The target is a PRC-barrel domain-containing protein from Halorubraceae.

Target sequence: MVAQTRPPETQMVRDFESSDEGKTVVTADGDEVGTIEQIDKNMAHVKPKGSLSRSVRRRLGWAEKDQDMYEITHSRVAQISDDEVHLRE

Starting minibinder sequence: SEEIAAIEALLRLMAESDEPVRYKMRILMQGYRSKSREVRRVALEGLARVVAKVKKPRQRRALQIQLNLVKEDFARLDAQ

Computed backbone of the complex, before any changes:
Amino acid sequence: MVAQTRPPETQMVRDFESSDEGKTVVTADGDEVGTIEQIDKNMAHVKPKGSLSRSVRRRLGWAEKDQDMYEITHSRVAQISDDEVHLRE
Amino acid sequence: SEEIAAIEALLRLMAESDEPVRYKMRILMQGYRSKSREVRRVALEGLARVVAKVKKPRQRRALQIQLNLVKEDFARLDAQ
């Protein structure tokens, strides 16, 4: 007998809107990542916080060098609130 | 089954362990993906125990948001 796993949960988060520009992106455990500068369909362009730790960058898959902007796909979002976008991780 | 009981025991031990909070949350969330309602319930209880013990206020608040989403999902599946 083998324990069963179910497929990942269906996404219930609304689509990105231009009104989400300016919101703070926060990891699942509360680290501020940066600010949404531009929304492009299912992609948020995030200006990273200048003091972002190396471990947070690695968790997000972000390169450290030569980039002022990073991208977060909508699939990585757990919740969009009035002022923040909360990531699943 | 014996495998399900073993998985539940592991989830409970993980929830009470001294492992880093992020690691505990990740393992318990994997347990929550189980097709077994009882395994999902044990995982959810474990998640709640981990979040309740987080001392850093910002971290606890962020993790509570994640826990609330899992609670809503659990309730939704029960209503089906």

All structures and binding effects described here are computed predictions, and none has been measured.

The first variant has aspartate in place of the binder's Ser34 and valine in place of Ile65. It ranks higher than the starting design and becomes the baseline. Loop residue 34 gives up a marginal contact with the target's N-terminal segment. On helix 4, Val65 keeps isoleucine's contact with target His86 and adds Gln79. As the pose shifts, binder Arg22 gains a salt bridge to target Asp29 and binder Arg58 meets target Val26 and Gly30, although binder Gln59 and Leu69 leave their earlier partners. The smaller valine may seat the helix better against the target's strands, but its effect is not isolated.

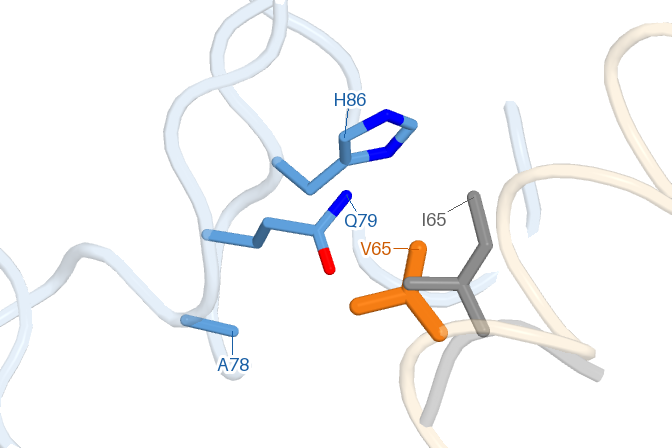
Valine (orange, new) in place of Ile65 (gray, old), with target Ala78, Gln79 and His86 in blue. Only one of the repeated predictions is pictured each time, with dashes for its possible hydrogen bonds; some don't hold up in repeat predictions, and the text doesn't count them.

Serine in place of Val65, with tyrosine in place of Leu69, ranks far lower. In the baseline, these helix 4 residues rest against target Gln79 and His86 and against target Thr10, respectively. The variant has no reliable pose. A small polar serine may cover the strand surface poorly, though the bulkier tyrosine could also be responsible.

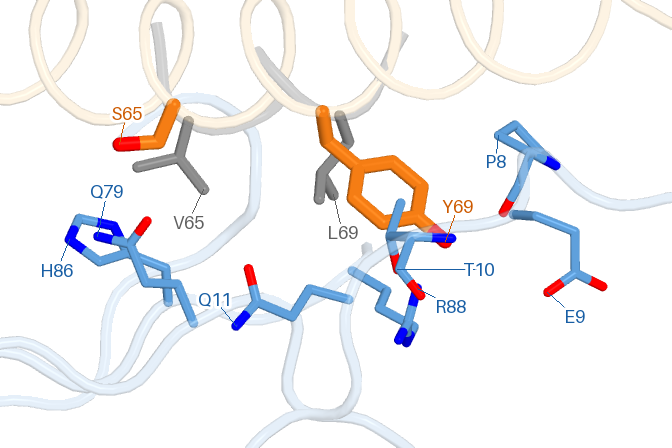
Serine in place of Val65 and tyrosine in place of Leu69, overlaid on the baseline pose near target Thr10, Gln79 and His86.

Lysine in place of Arg22 and proline in place of Leu63 are together expected to hurt greatly. Both original residues touch target Asp29, from helices 2 and 4, and the variant cannot be placed with confidence. Lysine retains the positive charge, so disruption of helix 4 by proline is the likelier cause.

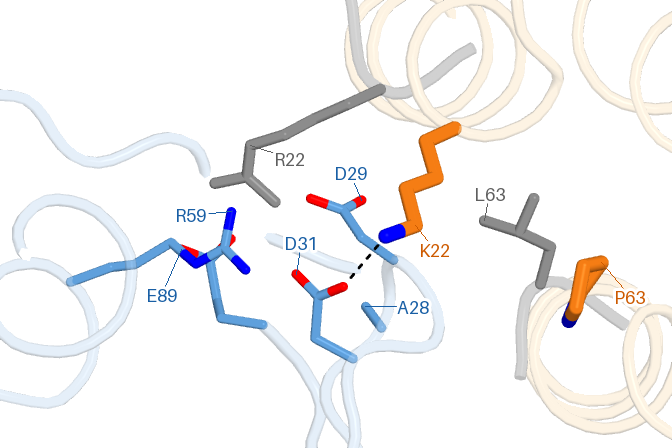
Lysine in place of Arg22 and proline in place of Leu63, near target Ala28, Asp29 and Asp31.

Phenylalanine in place of Leu63, made alone, is expected to help and is carried forward. Like leucine, the ring lies against target Asp29. The pose shifts so that binder Gln59 hydrogen-bonds to the backbone of Asp29, while binder Ala62 eases away from that residue. The broad aromatic face plausibly positions this target loop better.

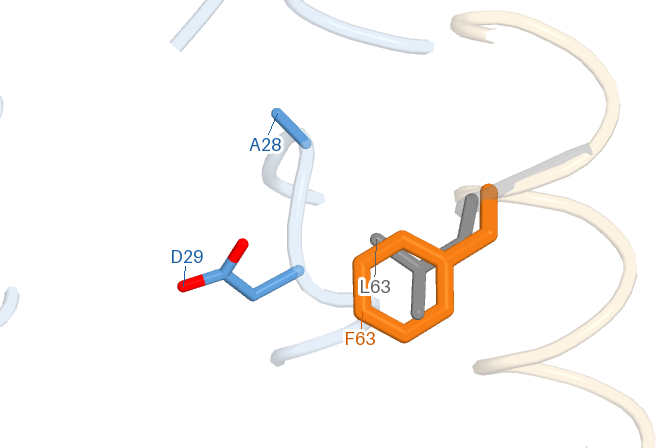
Phenylalanine in place of Leu63, beside target Ala28 and Asp29.

The next variant has proline in place of Arg22, glutamate in place of Arg58, valine in place of Phe63 and phenylalanine in place of Leu69. It ranks far lower, and its pose is uncertain. Baseline Arg58 forms salt bridges with target Glu32 and Glu84, which a glutamate would probably repel. The side chains that meet target Asp29 change too, so no single cause can be assigned.

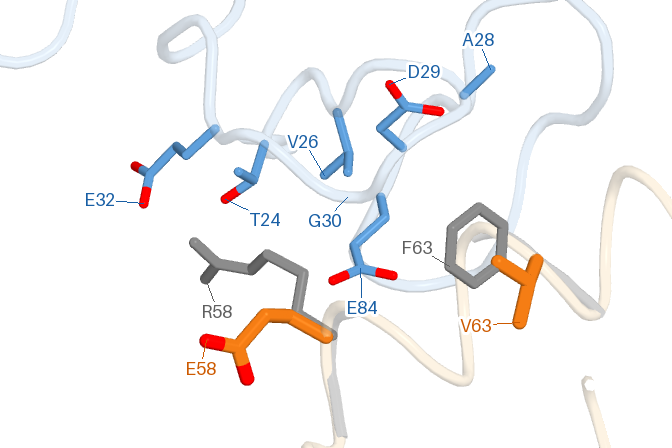
Glutamate in place of Arg58 and valine in place of Phe63, overlaid on the baseline pose near target Asp29, Glu32 and Glu84.

With tyrosine in place of Arg22 and serine in place of Arg49, the design ranks far lower. No dependable pose emerges. Arg49, on helix 3, has no stable target contact, whereas Arg22 pairs with target Asp29 and Asp31. Tyrosine may fit poorly against that loop, or losing Arg49 may affect the binder itself.

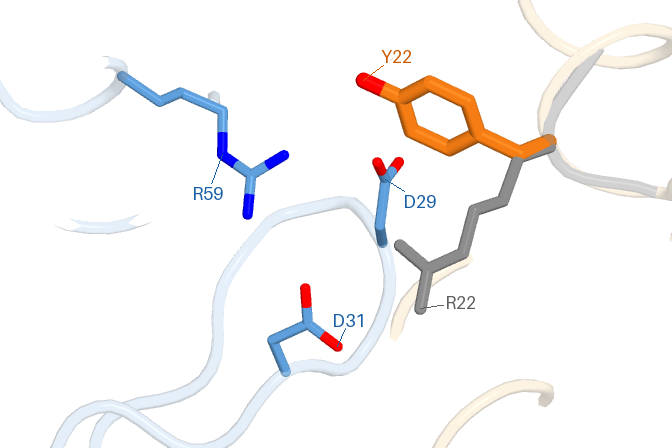
Tyrosine in place of Arg22, overlaid on the baseline pose near target Asp29, Asp31 and Arg59.

Arginine in place of Glu8, combined with leucine in place of Arg22, is expected to hurt substantially. The binder adopts a different pose in which Leu22 has no lasting target contact. Position 8, on helix 1, has none before or after, and the contacts do not reveal which substitution moves the binder.

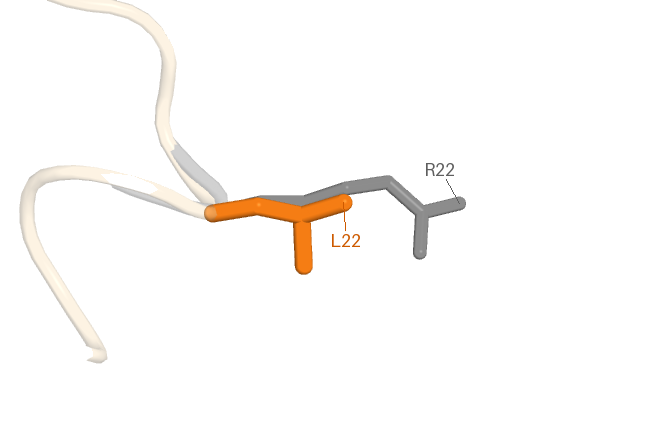
Leucine in place of Arg22, with the earlier binder overlaid on the variant's pose.

Tryptophan in place of Arg22 and glutamate in place of Arg76 give a variant that ranks far lower. The substitutions remove the arginines that meet target Asp29 and Asp31 and, from late in helix 4, target Thr10. Tryptophan may be too bulky for the loop, but there is no trustworthy pose to confirm this.

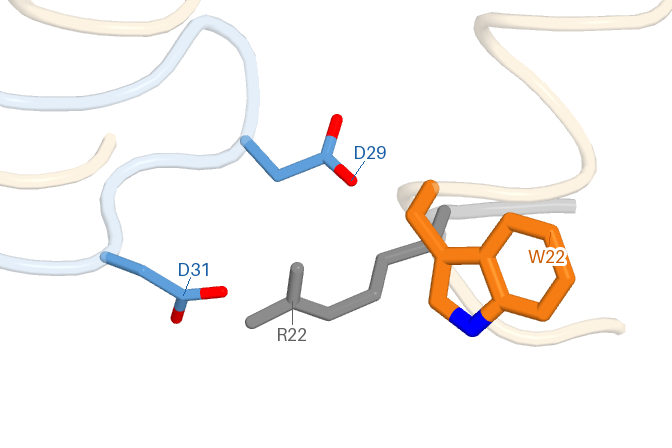
Tryptophan in place of Arg22, overlaid on the baseline pose near target Asp29 and Asp31.

Another variant combines proline in place of Arg22, methionine in place of both Phe63 and Leu69, and glutamate in place of Arg76. It ranks far lower, with its placement unresolved. Leu69 only grazes target Ala78 and Arg88 in the baseline, so changing positions 22 and 63, which both support target Asp29, seems the more consequential step.

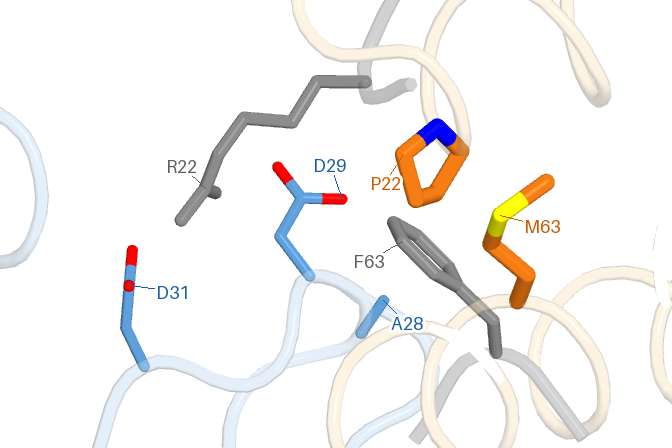
Proline in place of Arg22 and methionine in place of Phe63, overlaid on the baseline pose near target Ala28, Asp29 and Asp31.

Proline in place of Arg22, paired with phenylalanine in place of Glu72, is expected to hurt. Pro22 still touches target Asp29, and position 72 keeps its contact with target Gln11. However, the Arg22 salt bridges disappear, as does the hydrogen bond from binder Gln59. These losses may explain the decline, although proline at 22 evidently still permits a modelled complex.

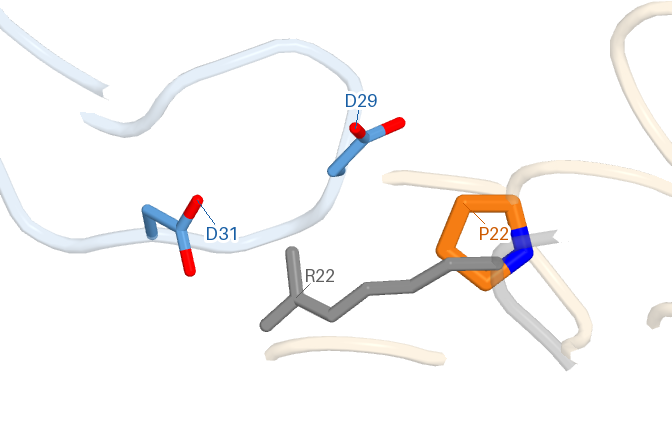
Proline in place of Arg22, beside target Asp29 and Asp31.

With lysine in place of Arg58, valine in place of Phe63, serine in place of Val65 and histidine in place of Arg76, the design ranks far lower. Its pose is unreliable. All the replaced residues contact the target from helix 4. Although lysine preserves the charge facing target Glu32 and Glu84, smaller side chains opposite target Asp29 and His86 probably weaken the modelled packing.

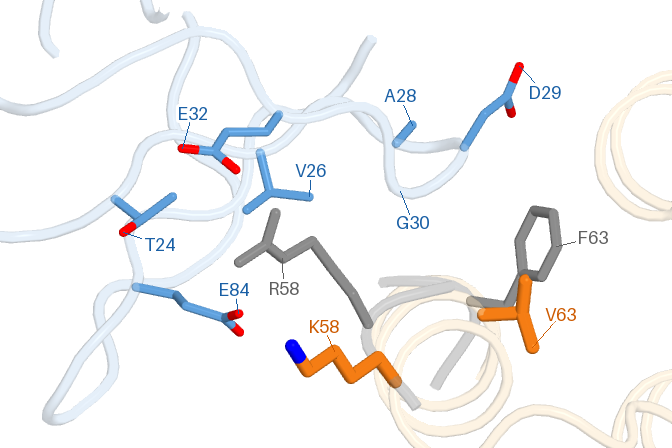
Lysine in place of Arg58 and valine in place of Phe63, overlaid on the baseline pose near target Asp29, Glu32 and Glu84.

Asparagine in place of Arg22, histidine in place of Arg61, and tyrosine in place of both Val65 and Arg76 are expected to hurt greatly. The prediction settles on no clear pose. Histidine, being mostly neutral, is unlikely to reproduce the salt bridge from Arg61 to target Glu84, and Tyr65 may crowd target Gln79 and His86.

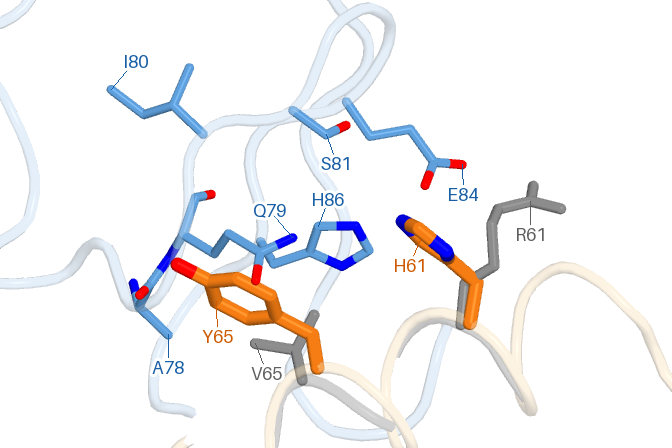
Histidine in place of Arg61 and tyrosine in place of Val65, overlaid on the baseline pose near target Gln79, Glu84 and His86.

The next variant has leucine in place of Arg22, arginine in place of Met29, and glutamate in place of both Lys55 and Arg76. It ranks higher, and all four substitutions enter the baseline. Leu22 lies against target Ala28 and Asp29, giving up arginine's salt bridges but also removing a positive charge near target Arg59. Binder positions 29 and 55 make no stable target contact before or after, and position 76 trades target Thr10 for a glancing contact with target Arg6. The salt bridges at 22 are therefore dispensable here. Leucine cannot take sole credit, however, since it ranks far lower when paired with Arg8.

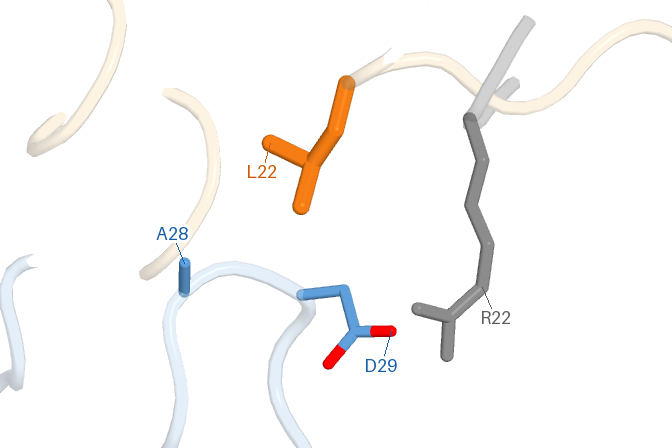
Leucine in place of Arg22 near target Ala28 and Asp29, with the earlier binder overlaid on the variant's pose.

Isoleucine in place of both Ala9 and Val65, alanine in place of Leu22, and leucine in place of Phe63 together rank far lower. Ile9 stays out of the interface, and Ala22 keeps its loop contacts, even adding a backbone hydrogen bond to target Asp29. Leu63, however, only brushes that loop, and Ile65 lacks valine's contact with target Ala78. Binder Arg58 also leaves target Val26, and binder Gln59 loses its hydrogen bond. This suggests that restoring the starting residues at 63 and 65 seats helix 4 less well.

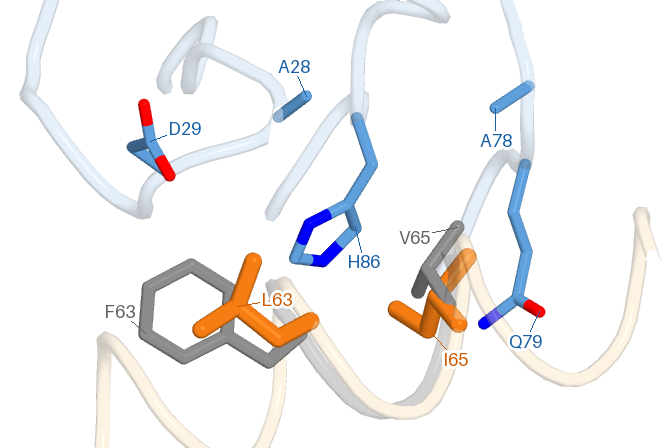
Leucine in place of Phe63 and isoleucine in place of Val65, near target Asp29, Ala78, Gln79 and His86.

Arginine in place of Phe63, with tryptophan in place of Gln66, is expected to hurt severely. Baseline Gln66 touches target Ala28 and hydrogen-bonds to the backbone of target Leu87, an arrangement that tryptophan is unlikely to match. Despite the prospect of pairing Arg63 with target Asp29, no credible pose results.

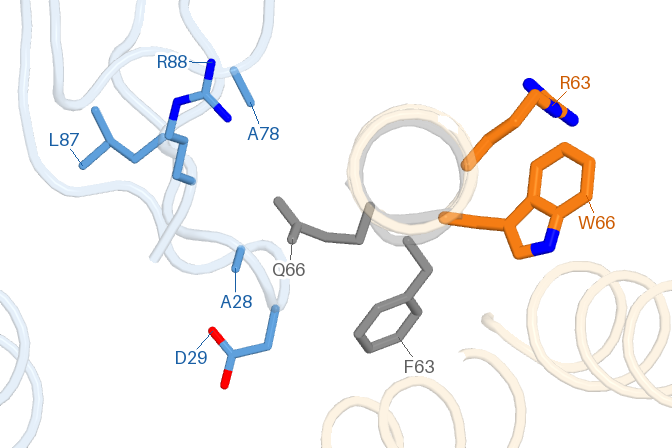
Arginine in place of Phe63 and tryptophan in place of Gln66, overlaid on the baseline pose near target Ala28, Asp29 and Leu87.

A variant with glycine in place of Arg61 and glutamine in place of Glu76 ranks far lower. The salt bridge from position 61 to target Glu84 vanishes, and glycine may also loosen helix 4. Consistent with that, binder Arg58, Gln59 and Val65 lose contacts with target Val26, Asp29 and Ala78, respectively. Closer packing of Gln76 against target Arg6, and of Ala62 against target Asp29, does not compensate.

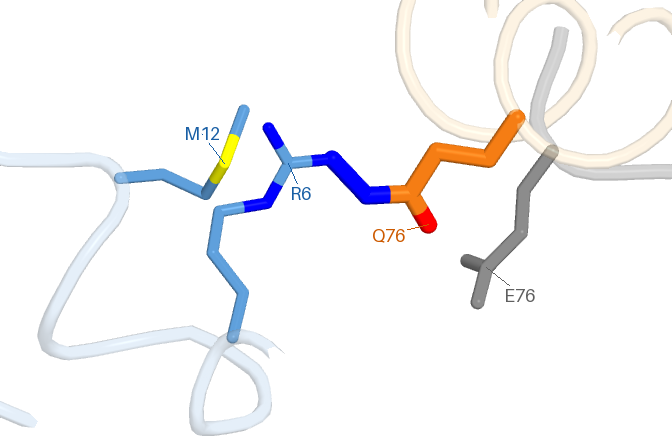
Glutamine in place of Glu76, near target Arg6 and Met12.

Isoleucine in place of Ala62, made alone, is expected to hurt greatly. Alanine sits just within reach of target Val26 through Gly30 and His86. Isoleucine presses against Val26 and Gly30, while binder Leu22 leaves target Ala28, Arg58 leaves target Val26 and Gln59 loses its hydrogen bond. Binder Arg26 gains a salt bridge to target Asp29 but approaches target Arg59, and binder Leu69 meets target Arg88. The added bulk appears to displace neighbouring contacts that matter more than those gained.

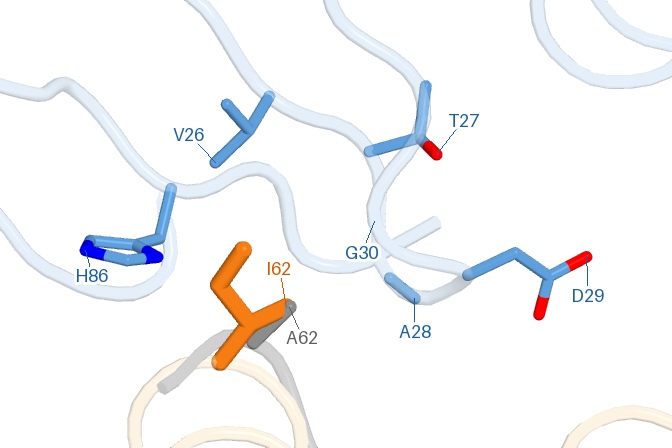
Isoleucine in place of Ala62, beside target Val26 through Gly30 and His86.

With glutamate in place of Arg58, lysine in place of Arg61, leucine in place of Phe63 and methionine in place of Gln66, the variant ranks far lower. It cannot be positioned reliably. Glu58 would bring negative charge toward target Glu32 and Glu84, and methionine cannot reproduce glutamine's hydrogen bond to target Leu87. Either could contribute, as could the other substitutions.

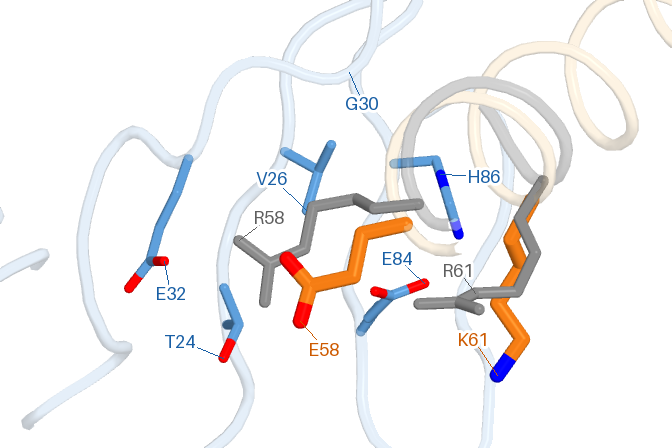
Glutamate in place of Arg58 and lysine in place of Arg61, overlaid on the baseline pose near target Glu32 and Glu84.

The best design overall is the last baseline, which carries Leu22, Arg29, Asp34, Glu55, Phe63, Val65 and Glu76. It ranks far higher than the starting design, and its interface is predicted with confidence.

Final minibinder sequence: SEEIAAIEALLRLMAESDEPVLYKMRILRQGYRDKSREVRRVALEGLARVVAKVEKPRQRRAFQVQLNLVKEDFAELDAQ

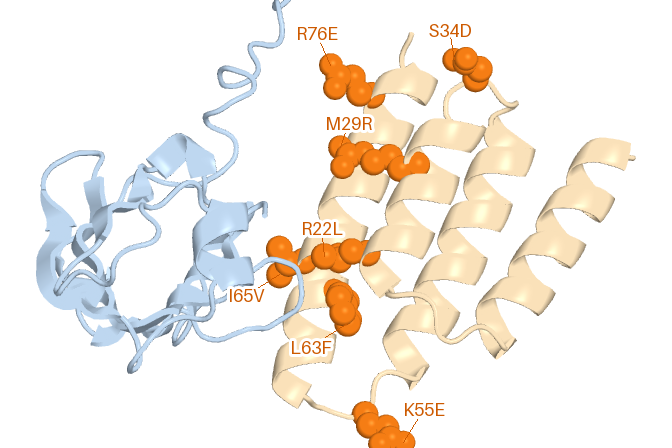
The whole final complex, with the target in pale blue, the binder in pale orange and side chains that differ from the start as orange spheres.

The predictions favor a binder that lays helix 4 across the target's Ala28–Gly30 loop and the nearby strands. They favor positive side chains at binder positions 58 and 61, here arginines, facing target Glu32 and Glu84, and glutamines at 59 and 66 to hydrogen-bond with the target backbone at Asp29 and Leu87. Compact, nonpolar valine at 65 suits the surface formed by target Ala78, Gln79 and His86. The clearest evidence, from single substitutions, supports a small alanine at 62 and an aromatic phenylalanine at 63. On helix 2, position 22 can meet the loop with arginine or leucine, depending on the accompanying residues.

The predictions disfavor added bulk at 62. Less certainly, because these substitutions occur only in combination, they also disfavor negative charge at 58, proline or glycine within helix 4, aromatic residues at 22, serine or tyrosine at 65, and replacement of Gln66.